# Reading the interface between a minibinder and a DUF952 protein

The starting design is a helical minibinder of 67 residues, set against a DUF952 domain-containing protein from Pentapetalae.

Target sequence: MSELVYRISTAKEWEELQSNGSSFGGDLDKSSAFIHLSKLDQVRSTLENFFLNSKEELYLLQIDAKKLGDGLVYEIVDGKNSFPHFYGPSRSFVPLPLDAVTKAEKLTLTDGRFSCSLLD

Starting binder sequence: LEELIRLYREGRYLEFRRKAERIVREIERRTRSREIKKLVSMFRQAFALGQAKQAFATFLDIMRLAQ

Co-folded model of the target and the binder:
């Protein structure tokens, strides 16, 4: 079956992606000139480490790696774990396409734990 | 510390990352604190995940605890 990668997205970013058909992501994606993504097993720890006190409405985007093609590269950044990053041709900067998103689900925080069907 | 805060506020995240990493590496080398070591790991992971704000917040926590 198709390989899946994930993005923790603000509601504003998700709205932009839907309205424009693509999104250049957030400030760090733009500064880096690539889109930062996650493996599924990196999502829960990211939410727990960084988003428990967030006031922002969050969505988890499920993304078909096949639609990203050769632009999807797994890179070791912390000397230990690999993280999926999305580049354009020749390491150019291209936006994340809406048609690669297979599901988008609102993350709900209850008793210190984020949930949505993609995490269960 | 003031230079790094300014870099982050100006949106110069890769310069911030580079300079902050030098400081964090030295703290990691000399600390005995498990809490500081966990925060160092989180700092690096935040950048790998595209979370500049969270990396900055984590860096400030490291600096506060390492005083």
């Amino acid at each position: 079956m198709s390989e899946l990668v994930y993005r923790i997205s603000t509601a504003k970013e998700w709205e932009e992606l839907q309205s424009n058909g693509s999104s250049f992501g957030g400030d760090l994606d733009k500064s880096s000139a690539f889109i930062h993504l996650s493996k599924l097993d990196q999502v829960r720890s990211t939410l727990e480490n960084f988003f428990l006190n967030s006031k922002e409405e969050l969505y988890l985007l499920q993304i078909d790696a096949k639609k990203l093609g050769d632009g999807l590269v797994y890179e070791i950044v912390d000397g230990k774990n690999s993280f999926p990053h999305f580049y354009g041709p020749s390491r150019s900067f291209v936006p994340l396409p809406l048609d690669a998103v297979t599901k988008a689900e609102k993350l709900t925080l209850t008793d210190g734990r984020f949930s949505c069907s993609l995490l269960d | 510390l003031e230079e790094l805060i300014r870099l982050y506020r100006e949106g110069r995240y890769l310069e911030f990352r580079r300079k902050a990493e030098r400081i964090v590496r030295e703290i990691e080398r000399r600390t005995r604190s498990r809490e500081i070591k966990k925060l160092v790991s989180m700092f690096r992971q935040a950048f790998a995940l595209g979370q500049a704000k969270q990396a900055f917040a984590t860096f400030l926590d490291i600096m506060r605890l390492a005083q």

Binder helix 3 makes most of the contact. Its M42, A46 and L49 lie along the target helix bearing T46, N49 and F50, its F47 meets target L28, and its A48 reaches the target's strands at V77, F83 and H85. Binder Y13 and A52 also gather around target L28, while binder Q51 and Q54 rest against target F51.

All the structures and binding effects here, however plausible, are computed predictions and not measurements. Each mutant is built on the current lead, the best design up to that point, and compared with it. Swaps always refer to the binder.

## Helices 2 and 3 and their neighbouring loops

The first mutant is G11Y+M42V. Binder G11, in a loop, just grazes target S31, while M42 lies against target N49 and F50. Predicted binding is much weaker, and the mutant cannot be placed reliably on the target. The loop may need glycine's flexibility, or valine may be too short to replace methionine, but the pair does not separate these causes.

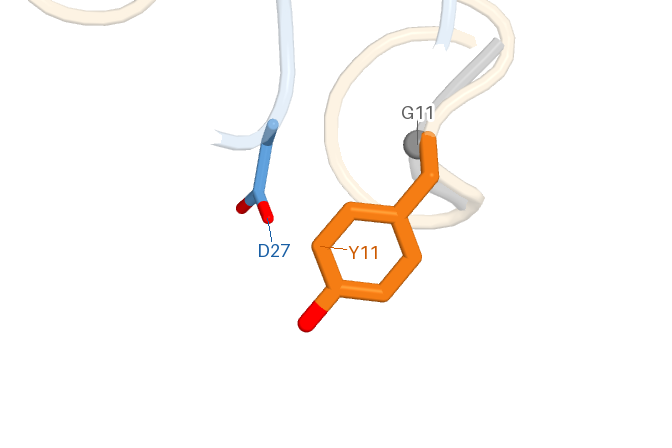
G11Y overlaid on the earlier design's pose near target D27, with the old side chain gray, the new one orange and the target's residues blue. In every panel, a dashed line is a polar contact in that particular model; the text counts only contacts that most of the models share.

Y13R replaces a helix 2 tyrosine that touches target D27 and L28 and forms a hydrogen bond with D27. The modelled interaction gets far weaker, leaving no dependable bound arrangement. Arginine might seem a natural partner for aspartate, but its charge probably cannot make up for the fit of a flat aromatic ring.

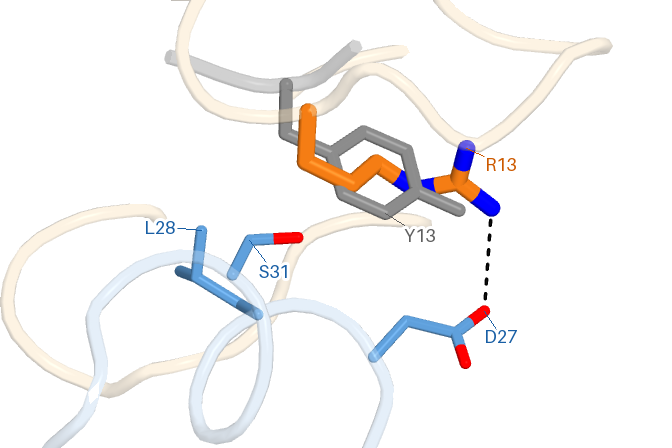
Y13R beside target D27, L28 and S31.

F47S+Q51I changes the phenylalanine against target L28 and the loop glutamine against target F51. The result is much weaker predicted binding, with no trustworthy placement. Serine probably leaves the target's leucine uncovered, although the isoleucine could share the blame.

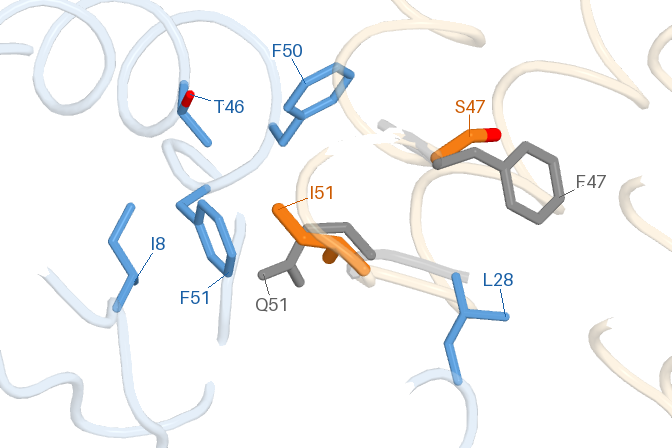
F47S+Q51I with target I8, L28, T46, F50 and F51.

## Position 48 and the target's strands

In A48M, the outgoing alanine touches target V77 and F83, and its backbone forms a hydrogen bond with target H85. The modelled interaction gets stronger, and this mutant replaces the starting design as the current lead. Methionine keeps those contacts and also lies against target E75 and H85, suggesting that its long, flexible side chain covers surface alanine cannot reach. The gain comes despite the loss of binder Y13's hydrogen bond to target D27 and binder Q54's contact with target F51.

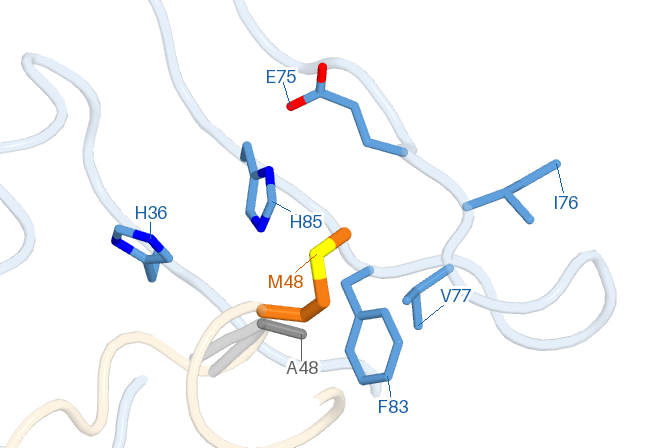
A48M among target E75, V77, F83 and H85.

M48A+T58I removes that methionine from the target's strands and changes a helix 4 threonine that only brushes target F50. Predicted binding is far weaker. Binder I58 now rests on target F50, while A48 keeps the backbone hydrogen bond but gives up the packing against target E75 and H85. Lost coverage of the strands is a likely cause, though isoleucine may carry its own cost.

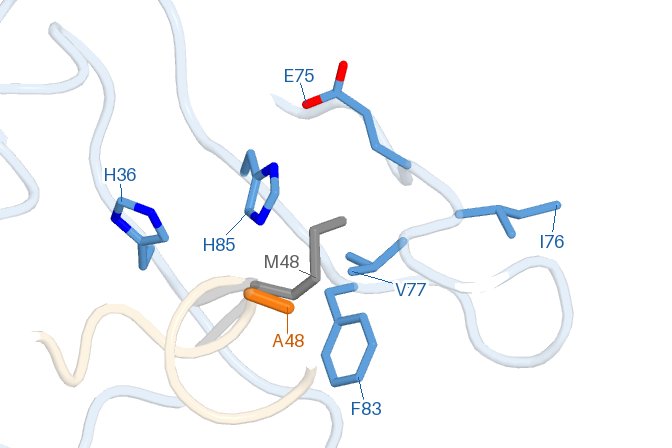
M48A with target E75, V77, F83 and H85.

M48R+A52R alters the same methionine, along with the helix 4 alanine that touches target L28. The modelled interaction weakens greatly, and no credible complex emerges. Both swaps bring a large charged group toward partly nonpolar surface, where shedding water would be costly, so either could be responsible.

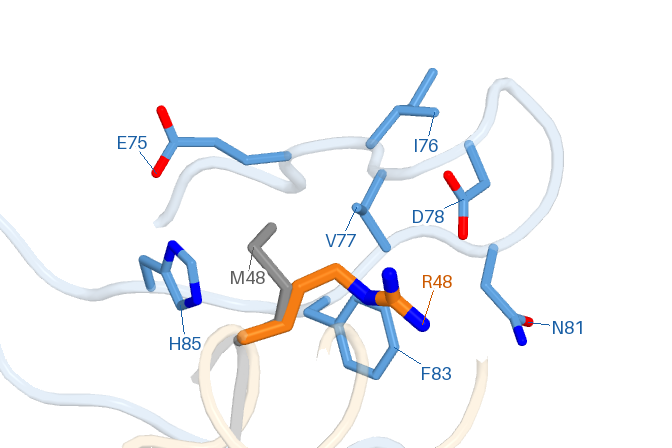
M48R overlaid on the earlier design's pose, near target E75, V77, D78, F83 and H85.

M48S changes only the methionine spanning target E75, V77, F83 and H85. Predicted binding is much weaker. Like alanine, serine touches target V77 and F83 and retains the backbone hydrogen bond to H85. Since that bond survives with all three residues, methionine's advantage most likely comes from its side chain.

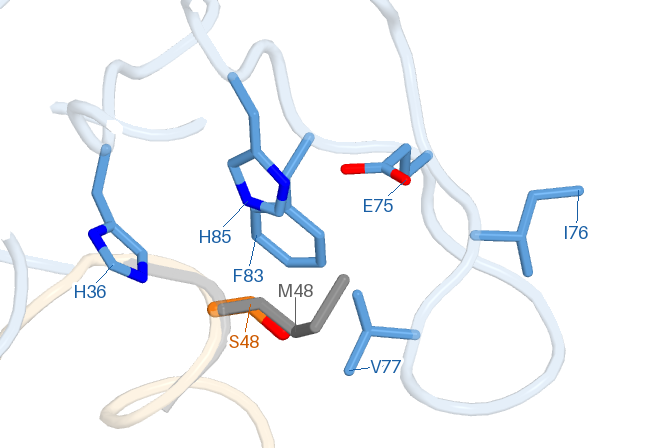
M48S facing target E75, V77, F83 and H85.

## Helices 3 and 4 near target L28, F50 and D78

F47M exchanges the ring that, in the current lead, sits against target L28 while its backbone forms a hydrogen bond with target H36. The modelled interaction gets far weaker, and the binder's position becomes uncertain. Being hydrophobic is apparently not enough here. A need for phenylalanine's broad, rigid shape would fit both this result and the earlier mutant containing F47S.

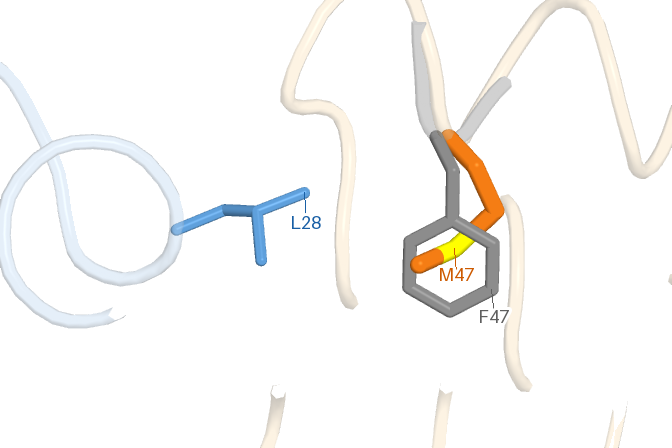
F47M next to target L28.

Q54L replaces a helix 4 glutamine in contact with target F50. Predicted binding weakens sharply. Yet leucine touches both target F50 and F51, which looks like a good chemical match. The contacts do not explain this outcome, a reminder that touching more residues need not improve a design.

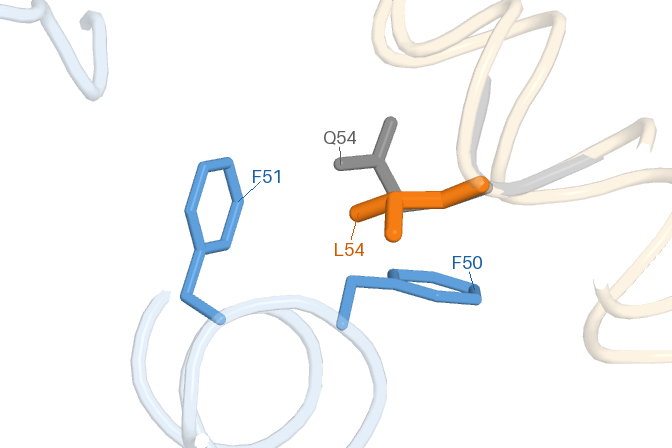
Q54L alongside target F50 and F51.

One helical turn further on, T58F changes the threonine that skims target F50. Much weaker binding is predicted, with no reliable complex to inspect. The new ring may be too bulky for the site. Isoleucine is also larger than threonine, so crowding could have contributed in M48A+T58I as well.

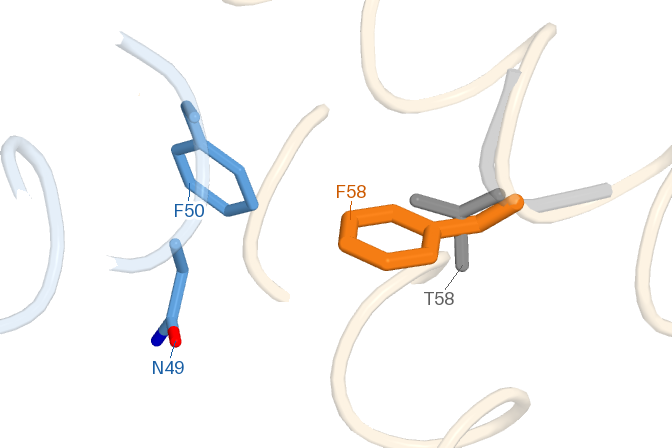
T58F near target N49 and F50.

R44K+T58E changes that threonine together with binder R44, which lies against target V77 and forms a salt bridge with target D78. The modelled interaction is far weaker, and the binder has no well-defined placement. Lysine keeps the charge but lacks arginine's flat, hydrogen-bonding tip, while glutamate puts a charge near target F50. Either might hurt.

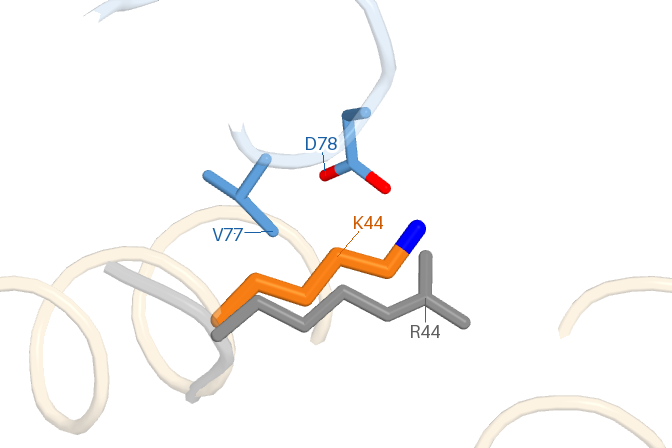
R44K overlaid on the earlier design's pose, with target V77 and D78.

## The target helix bearing D27 and L28

A52L enlarges the alanine that meets target L28. Predicted binding is stronger, so the current lead now carries A48M+A52L. Leucine reaches target D27 as well as L28, plausibly filling space with nonpolar bulk and without the charge that arginine brought here. Elsewhere, binder L49 gains contact with target Q42 and binder Q54 regains target F51, while binder Y13 loses touch with target L28.

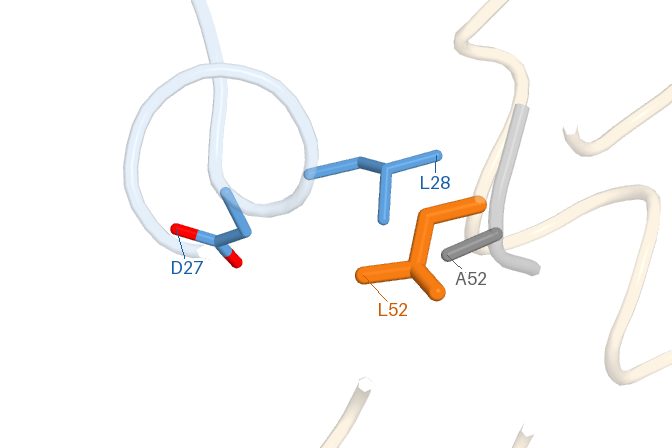
A52L beside target D27 and L28.

Y13L removes a tyrosine that now touches target D27 and S31 and again forms a hydrogen bond with D27. The modelled interaction gets much weaker. Leucine still contacts both target residues, but has no hydroxyl to make that bond. Together with Y13R, this suggests that the site favors tyrosine's combination of ring and polar tip.

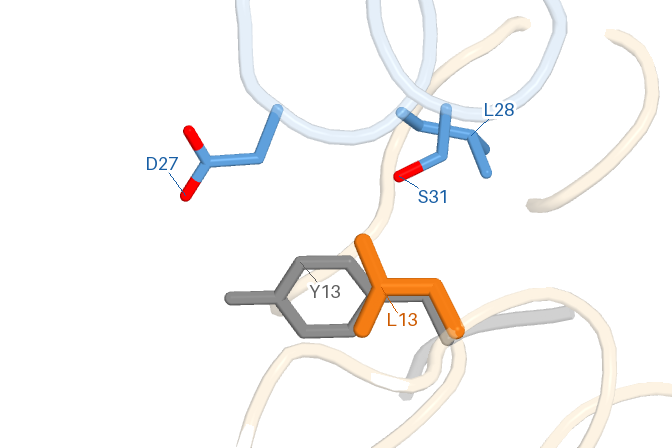
Y13L with target D27, L28 and S31.

Y13K+L49N takes the same tyrosine away from target D27 and S31 and changes the leucine lying against target Q42, T46 and F83. Binding is predicted to be far weaker, and no convincing bound structure results. The earlier single swaps make loss of the tyrosine a likely cause, and a polar asparagine at 49 may add to it.

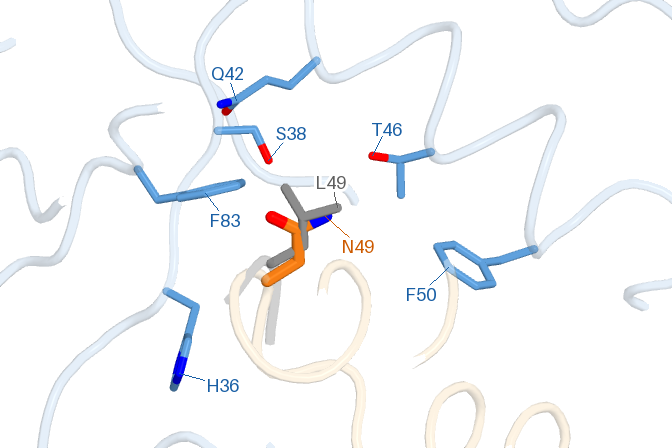
L49N overlaid on the earlier design's pose, among target residues including Q42, T46 and F83.

## Along helix 3 and into the following loop

R44E reverses the charge of an arginine that, in the current lead, makes only glancing contact with target D78. Predicted binding is essentially unchanged, and the swap is not kept. Glutamate finds no lasting partner on the target, while binder Q51 picks up target T46. Position 44 seems to contribute little in this lead. That casts some suspicion on T58E in the earlier pair, although R44 was more engaged then.

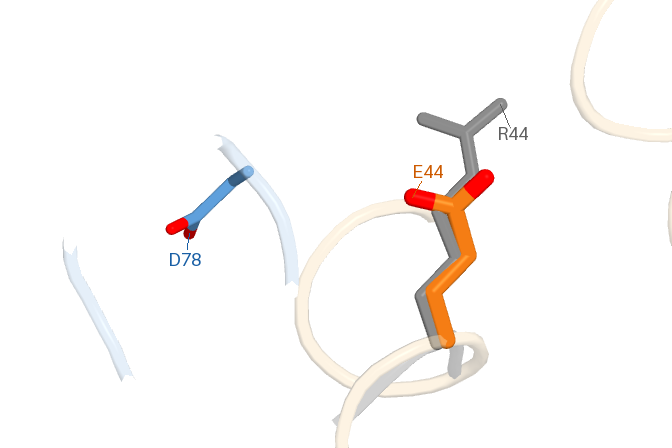
R44E near target D78.

L49R changes only the leucine nestled against target Q42, T46 and F83. The modelled interaction becomes much weaker, with no dependable placement. Arginine is probably too long and too polar for this spot, and a preference for a nonpolar side chain would also fit the mutant containing L49N.

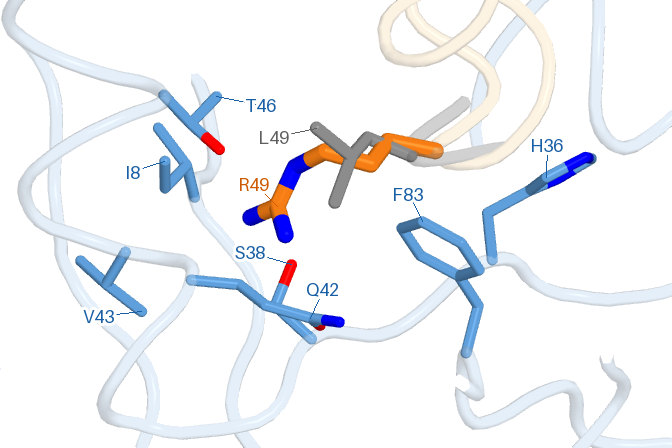
L49R overlaid on the earlier design's pose, with target residues including H36, Q42, T46 and F83.

Q45D+Q51M replaces two glutamines: Q45 has no persistent contact with the target, and Q51 leans on target F51. The modelled interaction gets stronger, and both swaps join the current lead. Binder D45 touches target F83 and binder M51 spans target T46 and F51, while binder L49 loses target Q42. Methionine may offer better nonpolar packing, but neither swap is tested alone, so the credit cannot be divided. The earlier isoleucine at 51 settles nothing, because it came with F47S.

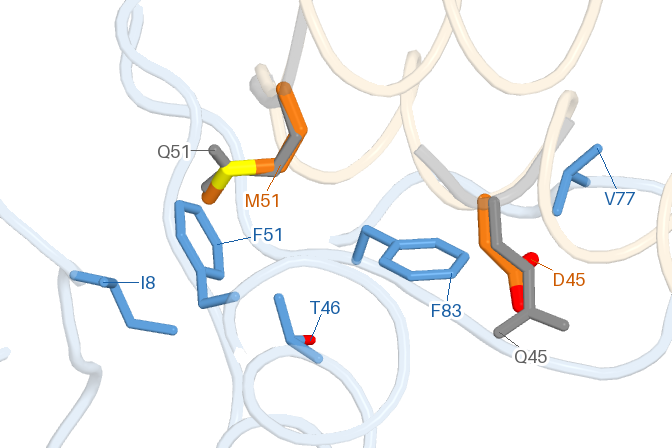
Q45D+Q51M with target I8, T46, F51, V77 and F83.

M42S shortens the methionine lying across target N49 and F50. Predicted binding is weaker, and the current lead stands. Serine keeps contact with target F50 but no longer reaches N49. Side-chain length probably matters here, which would also fit the mutant containing M42V.

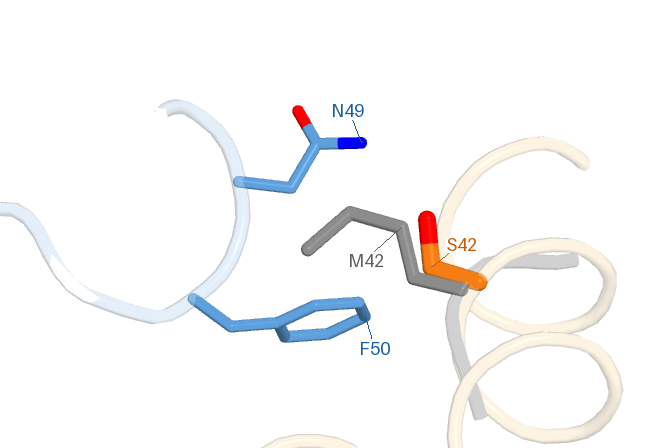
M42S beside target N49 and F50.

## The interface as a whole

The best design carries Q45D+A48M+Q51M+A52L. Its predicted binding is much stronger than that of the starting design, and its interface is modelled with confidence.

Final binder sequence: LEELIRLYREGRYLEFRRKAERIVREIERRTRSREIKKLVSMFRDAFMLGMLKQAFATFLDIMRLAQ

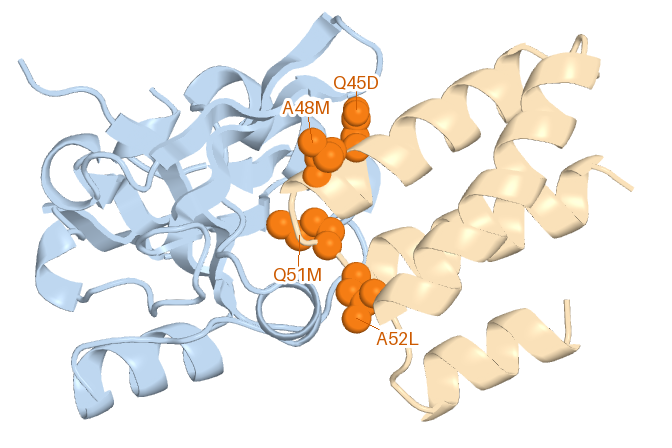
The whole final complex, with the target pale blue, the binder pale orange and the side chains that differ from the start as orange spheres.

The predictions favor a binder that presents well-fitted nonpolar side chains from helix 3 and the start of helix 4. The clearest gains come from methionine at 48, across target E75, V77, F83 and H85, and leucine at 52, against target D27 and L28. Aspartate at 45 and methionine at 51 are favored as a pair.

Around these, the predictions favor keeping tyrosine at 13 beside target D27, phenylalanine at 47 on target L28, leucine at 49 against target T46 and F83, and methionine at 42 over target N49 and F50. The binder backbone at 47 and 48 adds hydrogen bonds to target H36 and H85. Binder R44 forms a salt bridge with target D78 in the final model, though an earlier lead tolerates reversing its charge.

The changes to avoid, by these predictions, are shrinking 42 or 48, removing the rings at 13 or 47, and putting arginine at 49. Extra hydrophobic bulk is not favored everywhere either: near target F50, glutamine at 54 fares much better than leucine, and threonine at 58 much better than phenylalanine.